The target is an aryl-sulfate sulfotransferase N-terminal domain-containing protein from Bacillota, and the sequence here may cover just one domain. The site spans several beta strands and neighboring loops, mixing aromatic and aliphatic side chains with polar and charged ones.

Target sequence: MTNPYGTNTTSVYMYFKTSDELQATYTIHCEGYNDFSRTLNNNTLSGYTTNHEYLLVGAISGQINTITVTLTNKQGNPVDTLSWSYNAPSLQGGD

The binder is a 124-residue nanobody that starts as: QVQLVESVGGLVQPGDSLRLSCAASGPGSNPYVMAWFRQVPGKEREFVSHILLLGTSYYADSVEGRFTISRDSAKRTVYLQMNTLAPEDTAAYYCAALRDTEGPGPDPSDYESWGQGTLVTVSS

The two are predicted to dock like this:
Amino acid sequence: MTNPYGTNTTSVYMYFKTSDELQATYTIHCEGYNDFSRTLNNNTLSGYTTNHEYLLVGAISGQINTITVTLTNKQGNPVDTLSWSYNAPSLQGGD
Amino acid sequence: QVQLVESVGGLVQPGDSLRLSCAASGPGSNPYVMAWFRQVPGKEREFVSHILLLGTSYYADSVEGRFTISRDSAKRTVYLQMNTLAPEDTAAYYCAALRDTEGPGPDPSDYESWGQGTLVTVSS
């Protein structure tokens, strides 16, 4: 199965909990590529939740990616931001 | 492709409970999303519930509080416990799976694999 968001990309699995209901947005930056961003809505109509289980698509395989996750409250204010470097592995075969 | 096989459904009385299971096998048999849909003849498939790898779940309003989805990743099986069944729950129930998405949702067109369906009839 190919990644639907682009050739040569890797997905990153994330899991965490928050005390308040928050909505997550992530951005992936890789030198030489356009930034890729999505707001995460795991089948919640509002997208706000305390239990955050996500698959972040769009990291460029075999490259160093900077991933930024911003958590926003229902008033639209960012309340936490995480950013880290992710050295994405080369994809292995297998659907 | 992951292969999905639902358990046998049944004929039950209003107020009864029934538990469905769906066993996944083959390549990708532990997909990120597993879901239940249902379909009444002449209507489109209706989202019932989905569950992610660690148990994060979501339900359609019409079943929330009565149905519980659960998942045993070691057995590669998803379950649907249906309590307080009513005649409007009569439908063919389908198991579905989706390997990769950043936004799993209720649209049946987004799901990649489907079981054959199993009939649940709640007498009126």

Numbering runs sequentially along each chain, without an antibody scheme. Every structure and outcome below is computed, and none is measured.

In the starting model, the nanobody's CDR1 loop rests on target Y13, Y54 and L55, CDR2 gathers around target E53, and CDR3 reaches target R38 and N43. Each mutant is made from the best design so far, called the baseline, and compared with it.

## L52R, L54M, R99K and G105E

What happens with L52R and L54M in CDR2, plus R99K and G105E in CDR3? The mutant ranks worse. In the baseline, both leucines lie against target E53, and L54 also meets target Y13 and Y15, while the two CDR3 residues only graze the surface. The mutant has no reliable pose, and the loss cannot be assigned to any one mutation.

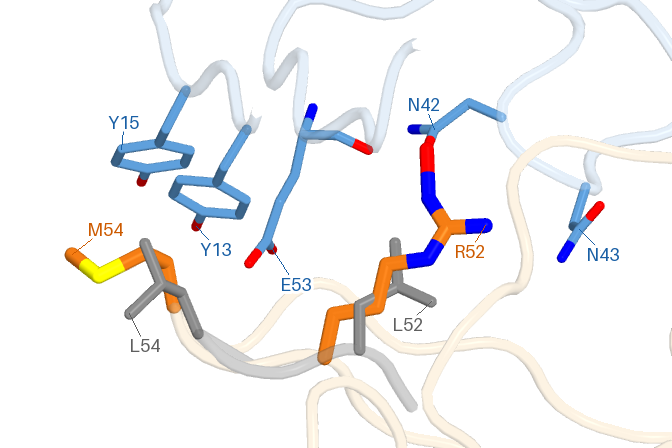
L54M and L52R near target Y13, Y15 and E53, with old side chains in gray, new ones in orange and target residues in blue. Here and below, any dashes link polar atoms that lie close in one sampled model; the text goes by what most predictions agree on, which may be fewer bonds.

## Y58F and G105L

How does the more hydrophobic pair Y58F and G105L fare? Computed binding goes down. Nanobody Y58, in CDR2, sits against target N43 and T44, and G105 brushes the same asparagine. Removing a hydroxyl and adding a leucine may suit this polar patch poorly, but the new placement is too uncertain to tell.

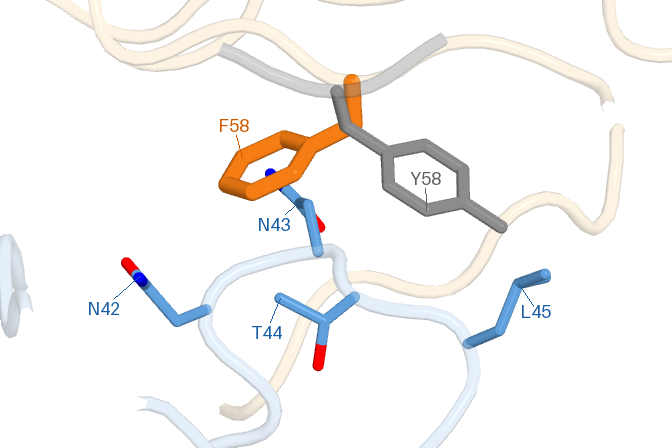
Y58F beside target N42, N43, T44 and L45.

## R99Y and P106V

What do R99Y and P106V do in CDR3? Together they underperform in silico. Nanobody R99 has only glancing contact with target M1 and L55, while P106 leans on target N43. Losing proline's rigidity could loosen the loop, though there is no dependable pose to check that against.

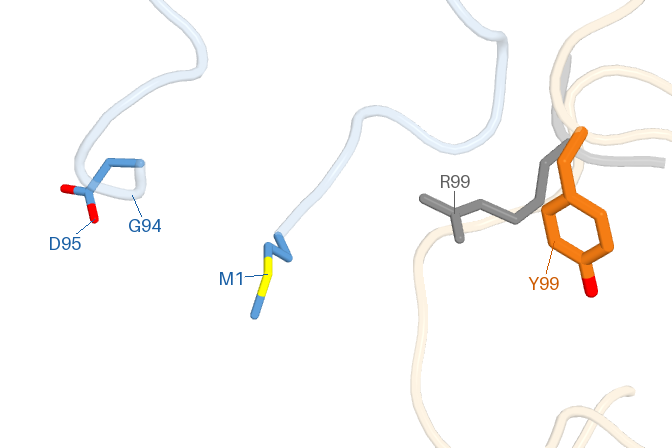
R99Y with target M1, G94 and D95.

## Y32N

What follows when Y32N puts a small polar residue in CDR1? The mutant scores below the baseline. The tyrosine nestles against target Y13, Y54 and L55 and hydrogen-bonds to the backbone of target E53 and L55. With asparagine, no convincing pose emerges. It is probably too short to reach that backbone, and it lacks a ring to cover the surrounding surface.

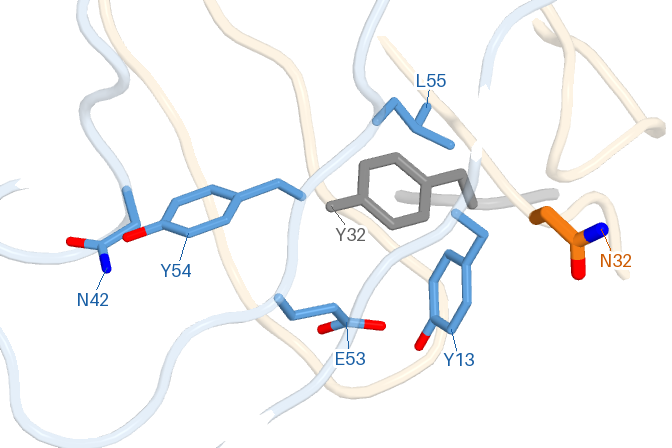
Y32N among target Y13, E53, Y54 and L55.

## H50W

What does the larger ring of H50W do in CDR2? The mutant ranks better and becomes the baseline. The histidine touches and hydrogen-bonds to target N43, whereas the tryptophan makes no consistent target contact. Nanobody F47 also loses its packing against N43, and P104 its backbone hydrogen bond there, while nanobody D100 gains a hydrogen bond to target S11. These contacts do not readily explain the gain, though tryptophan might help by supporting the nanobody's own loops.

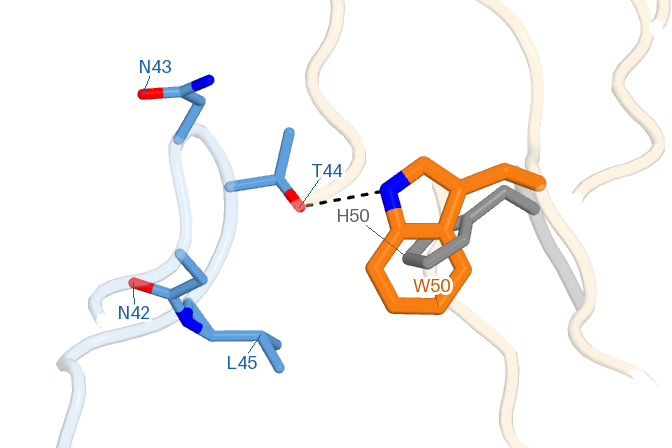
H50W near target N42, N43, T44 and L45.

## Y32I and P106I

With W50 in place, how do Y32I and P106I compare? They score far below the baseline, and the complex cannot be modelled with confidence. Isoleucine at 32 lacks the ring that meets target Y13, Y54 and L55, and has no hydroxyl to offer the target backbone. Replacing the proline beside target N43 may add to the cost.

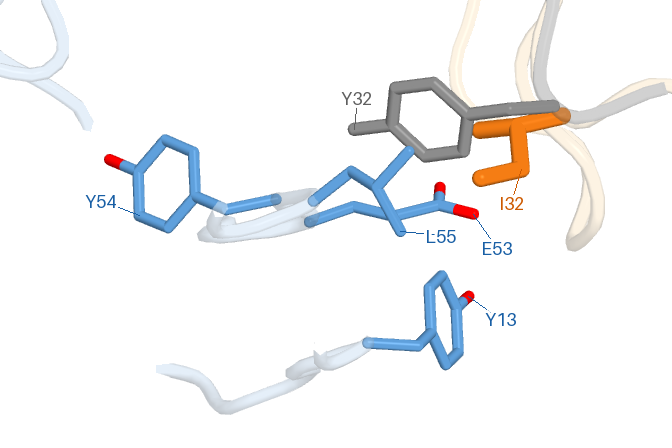
Y32I laid onto the earlier design's pose, with target Y13, E53, Y54 and L55.

## L52Y, L53R, L54F and P104S

What if L52Y, L53R and L54F rewrite CDR2's run of leucines, alongside P104S in CDR3? Computed binding drops sharply, leaving no trustworthy pose. Between them, the leucines cover target Y13, Y15 and E53, and the backbones of L53 and L54 hydrogen-bond to that glutamate. Nanobody P104 only skims target N43. Bulkier side chains may crowd the CDR2 arrangement, but the mutations cannot be separated.

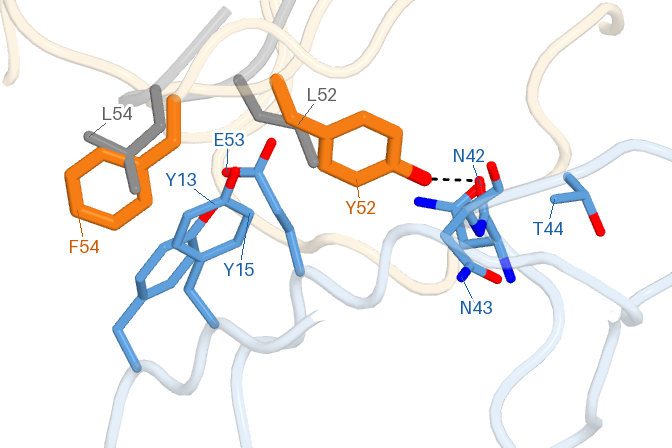
L54F and L52Y with target Y13, Y15, N42 and E53.

## L54I

Does the isomer swap L54I make a difference? It does: the mutant ranks far worse. Leucine fits against target Y13, Y15 and E53 while its backbone bonds to E53, and the isoleucine version finds no clear placement. Isoleucine branches right next to the backbone, so it may disfavor the loop shape that this hydrogen bond needs.

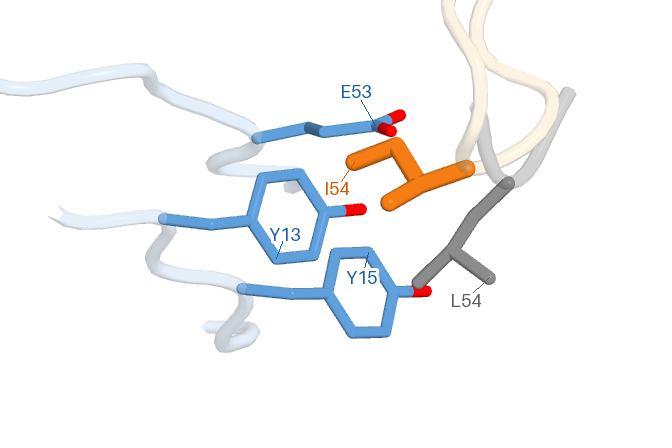
L54I overlaid on the earlier design's pose, beside target Y13, Y15 and E53.

## L54R and G103D

How do two new charges, L54R and G103D, play out? Computed binding rises sharply, and both mutations join the baseline. Arginine gives up leucine's contact with target Y13 but keeps target Y15 and E53, including the backbone hydrogen bond. In CDR3, where glycine had no lasting contact, D103 touches target N43 and hydrogen-bonds to its backbone.

Either mutation could drive the gain. A positive charge may suit the neighborhood of target E53, although no salt bridge to it appears.

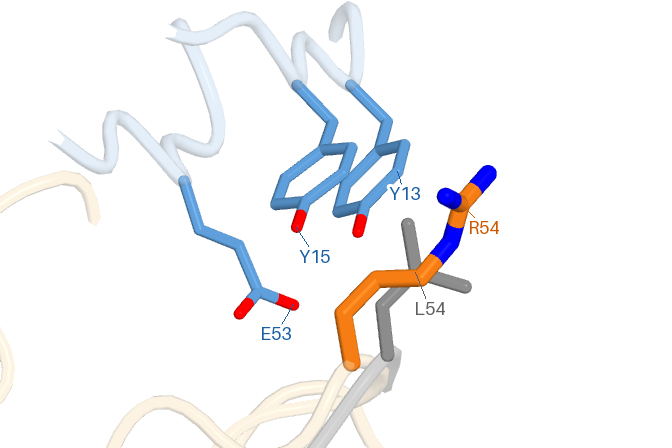
L54R beside target Y13, Y15 and E53.

## L52K

What about another positive charge in CDR2, through L52K? This mutation is expected to hurt. Like leucine, the lysine lies against target E53, and it adds a hydrogen bond to that residue's backbone, but no salt bridge. Meanwhile, nanobody P104 loses contact with target N42. The new bond may not repay the cost of pulling a charged group away from water.

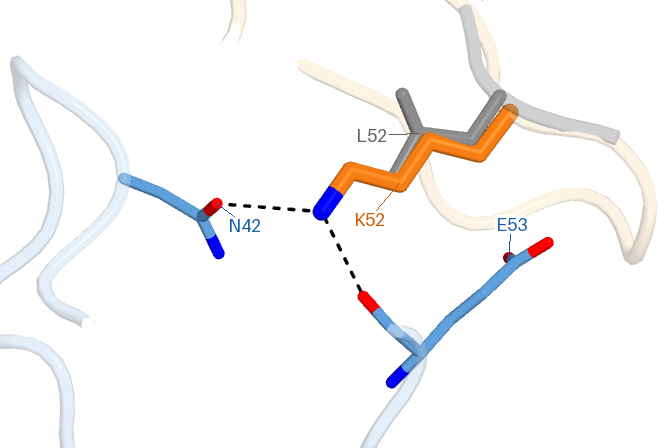
L52K with target N42 and E53.

## T101V

What comes of trading a hydroxyl for a methyl with T101V? The mutant underperforms in silico. Both versions of this CDR3 residue barely reach target L55 and V57. Further along the loop, D103 gains contact with target L40 and P104 loses target N42. That hints at a small loop adjustment, but the contacts offer no clear explanation.

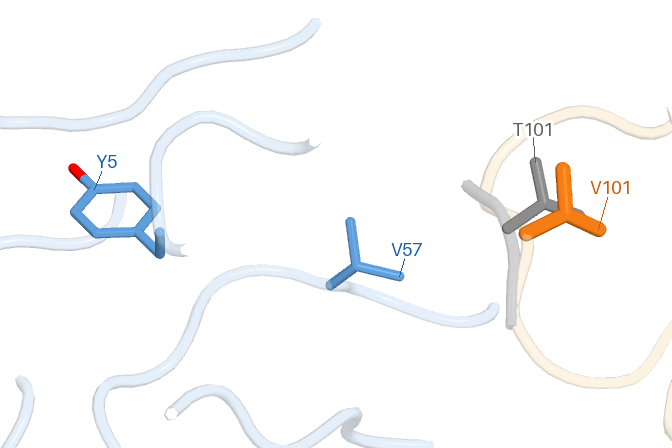
T101V near target Y5 and V57.

## Y32L and R54Y

What if Y32L removes a tyrosine from CDR1 while R54Y adds one to CDR2? The mutant ranks far worse, with its position on the target unresolved. Leucine cannot reproduce the tyrosine hydroxyl's likely role in bonding to the backbone of target E53 and L55. A rigid ring at 54 may also fit target Y15 and E53 less easily than flexible arginine does.

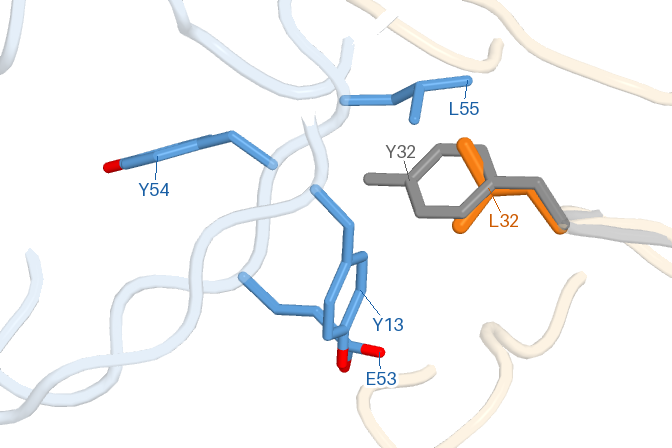
Y32L placed on the earlier design's pose, among target Y13, E53, Y54 and L55.

## G28P, L52F, D100T and E112D

How do G28P, L52F, D100T and E112D work together across the three CDRs? They score below the baseline. Nanobody F52 extends beyond target E53 to Y13, Y54 and L55. Proline at 28 loses glycine's backbone hydrogen bond to target D95, T100 now bonds to target S11 through its backbone, and position 112 stays out of steady contact.

The pose shifts, and nanobody D103 gains a salt bridge to target R38. However, nanobody Y32 loses target Y54 and its bonds to the target backbone. The phenylalanine may be competing for the surface that Y32 uses.

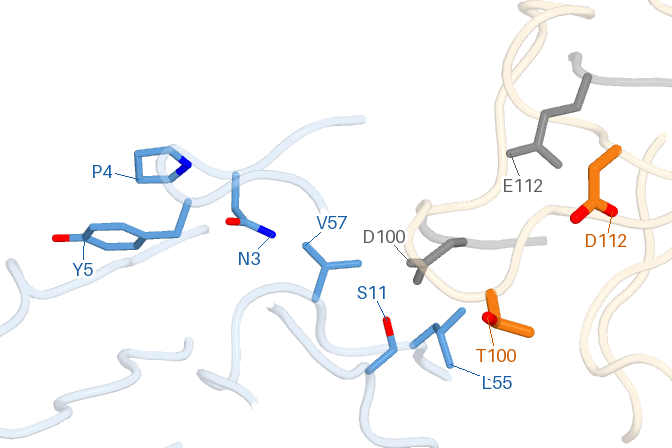
D100T and E112D with target Y5, S11, L55 and V57.

## R54H and T101M

Where do R54H and T101M leave the design? Computed binding falls steeply, and no credible pose remains. Histidine puts a short, stiff ring where arginine lies along target Y15 and E53, while methionine enlarges a residue at the fringe of target L55 and V57. The result fits a dislike of rings at 54, although each ring is tested alongside other mutations.

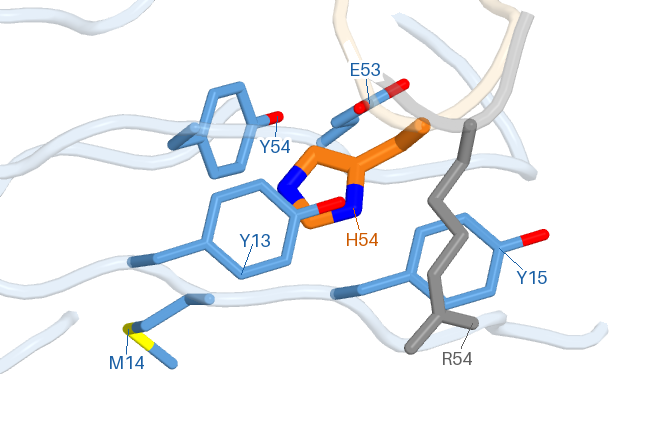
R54H superimposed on the earlier design's pose, near target Y13, Y15 and E53.

## P27V, R54M, D100K and E102D

What is the combined effect of P27V, R54M, D100K and E102D? The mutant outperforms the baseline in silico, and all four are carried forward. In CDR1, valine drops proline's faint contact with target D95. Methionine at 54 keeps arginine's contacts with target Y15 and E53, suggesting that a charge is not required there.

In CDR3, K100 trades aspartate's hydrogen bond to target S11 for packing against target L55 and a salt bridge with target D95. The shorter D102 leaves target L40 but retains target Y26, V57 and the R38 salt bridge. It also adds hydrogen bonds to target Y26 and the backbone of target M1. This polar network plausibly contributes to the gain.

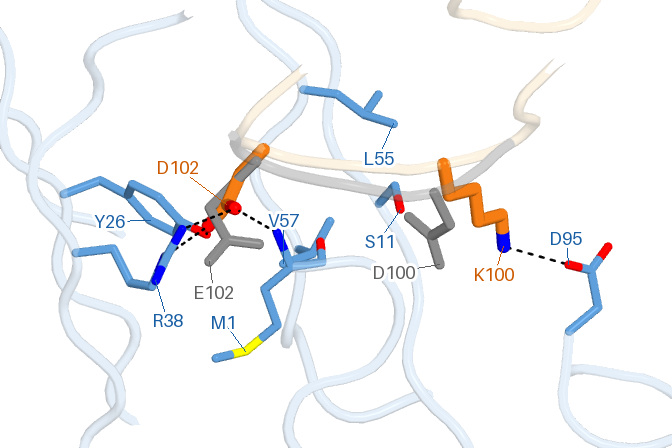
E102D and D100K among target M1, Y26, R38, L55 and D95.

## D102E

What happens when D102E alone restores the longer acid? The mutant ranks worse. Glutamate keeps the salt bridge to target R38 and reaches target Y5 and L40, but gives up target M1 and Y26. Nanobody T101 also loses its bond to the target M1 backbone, and K100 its salt bridge to target D95. Since the charge is unchanged, aspartate's advantage here probably comes from a length that suits the surrounding network.

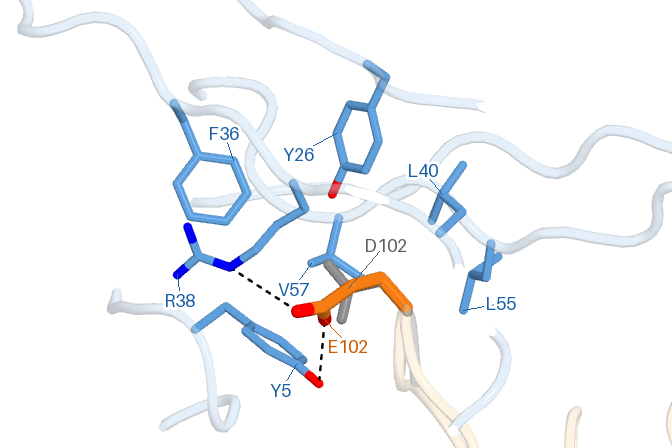
D102E with target Y5, Y26, R38, L40 and V57.

## Y58L and P104F

How does the design respond to Y58L and P104F? It scores far below the baseline. Position 58 moves from target N43 to L45, while F104 keeps proline's contact with target N42 and adds a backbone hydrogen bond to it. Nanobody W50 gains contact with target N43, and D102 a backbone bond to target N42.

In exchange, nanobody T56 loses its backbone bond to target E53, K100 leaves target L55, and T101 loses its bond to target M1. The gains on the asparagine loop seem to cost more valuable contacts elsewhere.

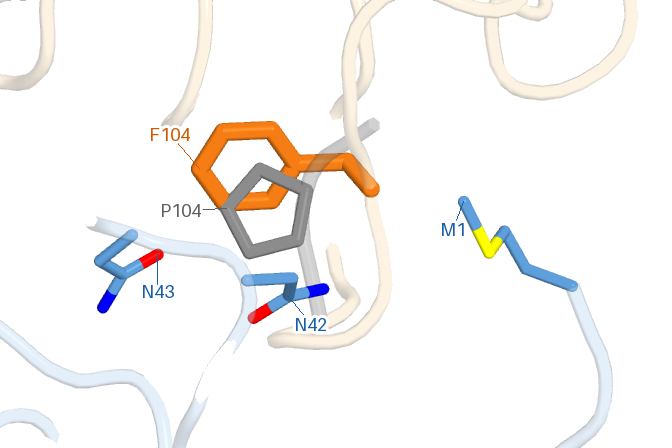
P104F near target M1, N42 and N43.

## G55Y

What does G55Y do by adding a side chain to CDR2? It is expected to hurt badly. Tyrosine rests against target E53, which glycine hardly contacts, but the pose moves. Nanobody Y32 loses target Y54, W50 loses target N42, and K100 loses target L55. Glycine's small size or backbone freedom probably helps the loop sit in place.

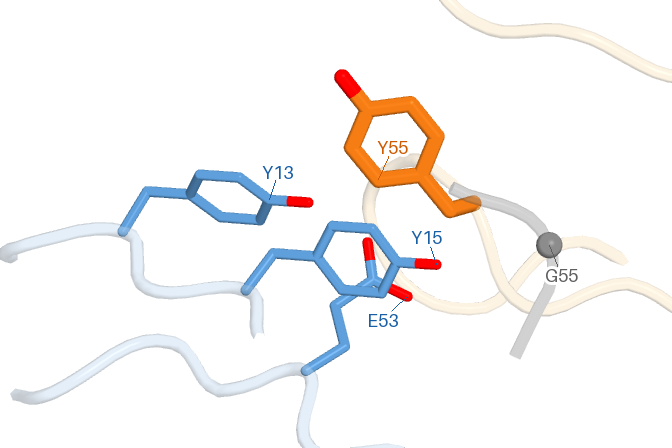
G55Y beside target Y13, Y15 and E53.

## The resulting design

The best design carries P27V, H50W, L54M, D100K, E102D and G103D. It ranks far better than the start, and its interface is predicted with confidence.

Its sequence is: QVQLVESVGGLVQPGDSLRLSCAASGVGSNPYVMAWFRQVPGKEREFVSWILLMGTSYYADSVEGRFTISRDSAKRTVYLQMNTLAPEDTAAYYCAALRKTDDPGPDPSDYESWGQGTLVTVSS

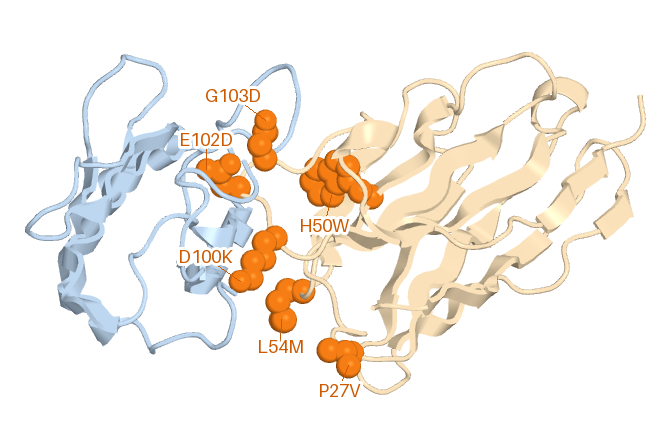
The whole final complex, with the target in pale blue, the nanobody in pale orange and side chains that differ from the start as orange spheres.

## What this target wants

The predictions favor tyrosine at nanobody position 32, where it covers target Y13, Y54 and L55 and bonds to the target backbone. In CDR2, they favor a loop whose backbone holds target E53 through positions 53, 54 and 56, with leucines at 52 and 53, glycine at 55 and threonine at 56. Position 54 accommodates leucine, arginine or methionine, all free of rings and of branching next to the backbone. Tryptophan is preferred over histidine at 50, for reasons the contacts leave unclear.

In CDR3, the models favor aspartate over glutamate at 102, facing target M1, Y26 and R38. Around it, the best design has lysine at 100 reaching target D95, threonine at 101 bonding to target M1, aspartate at 103 and proline at 104 against target N42. The individual benefits of K100 and D103 remain untested.

The predictions argue against replacing Y32, and against lysine at 52, isoleucine at 54, tyrosine at 55 and valine at 101. Rings at 52 or 54 also look unfavorable, though that evidence comes only from combined mutations. Added contacts tend to rank poorly when they disturb Y32, the hold on target E53 or the polar network of CDR3.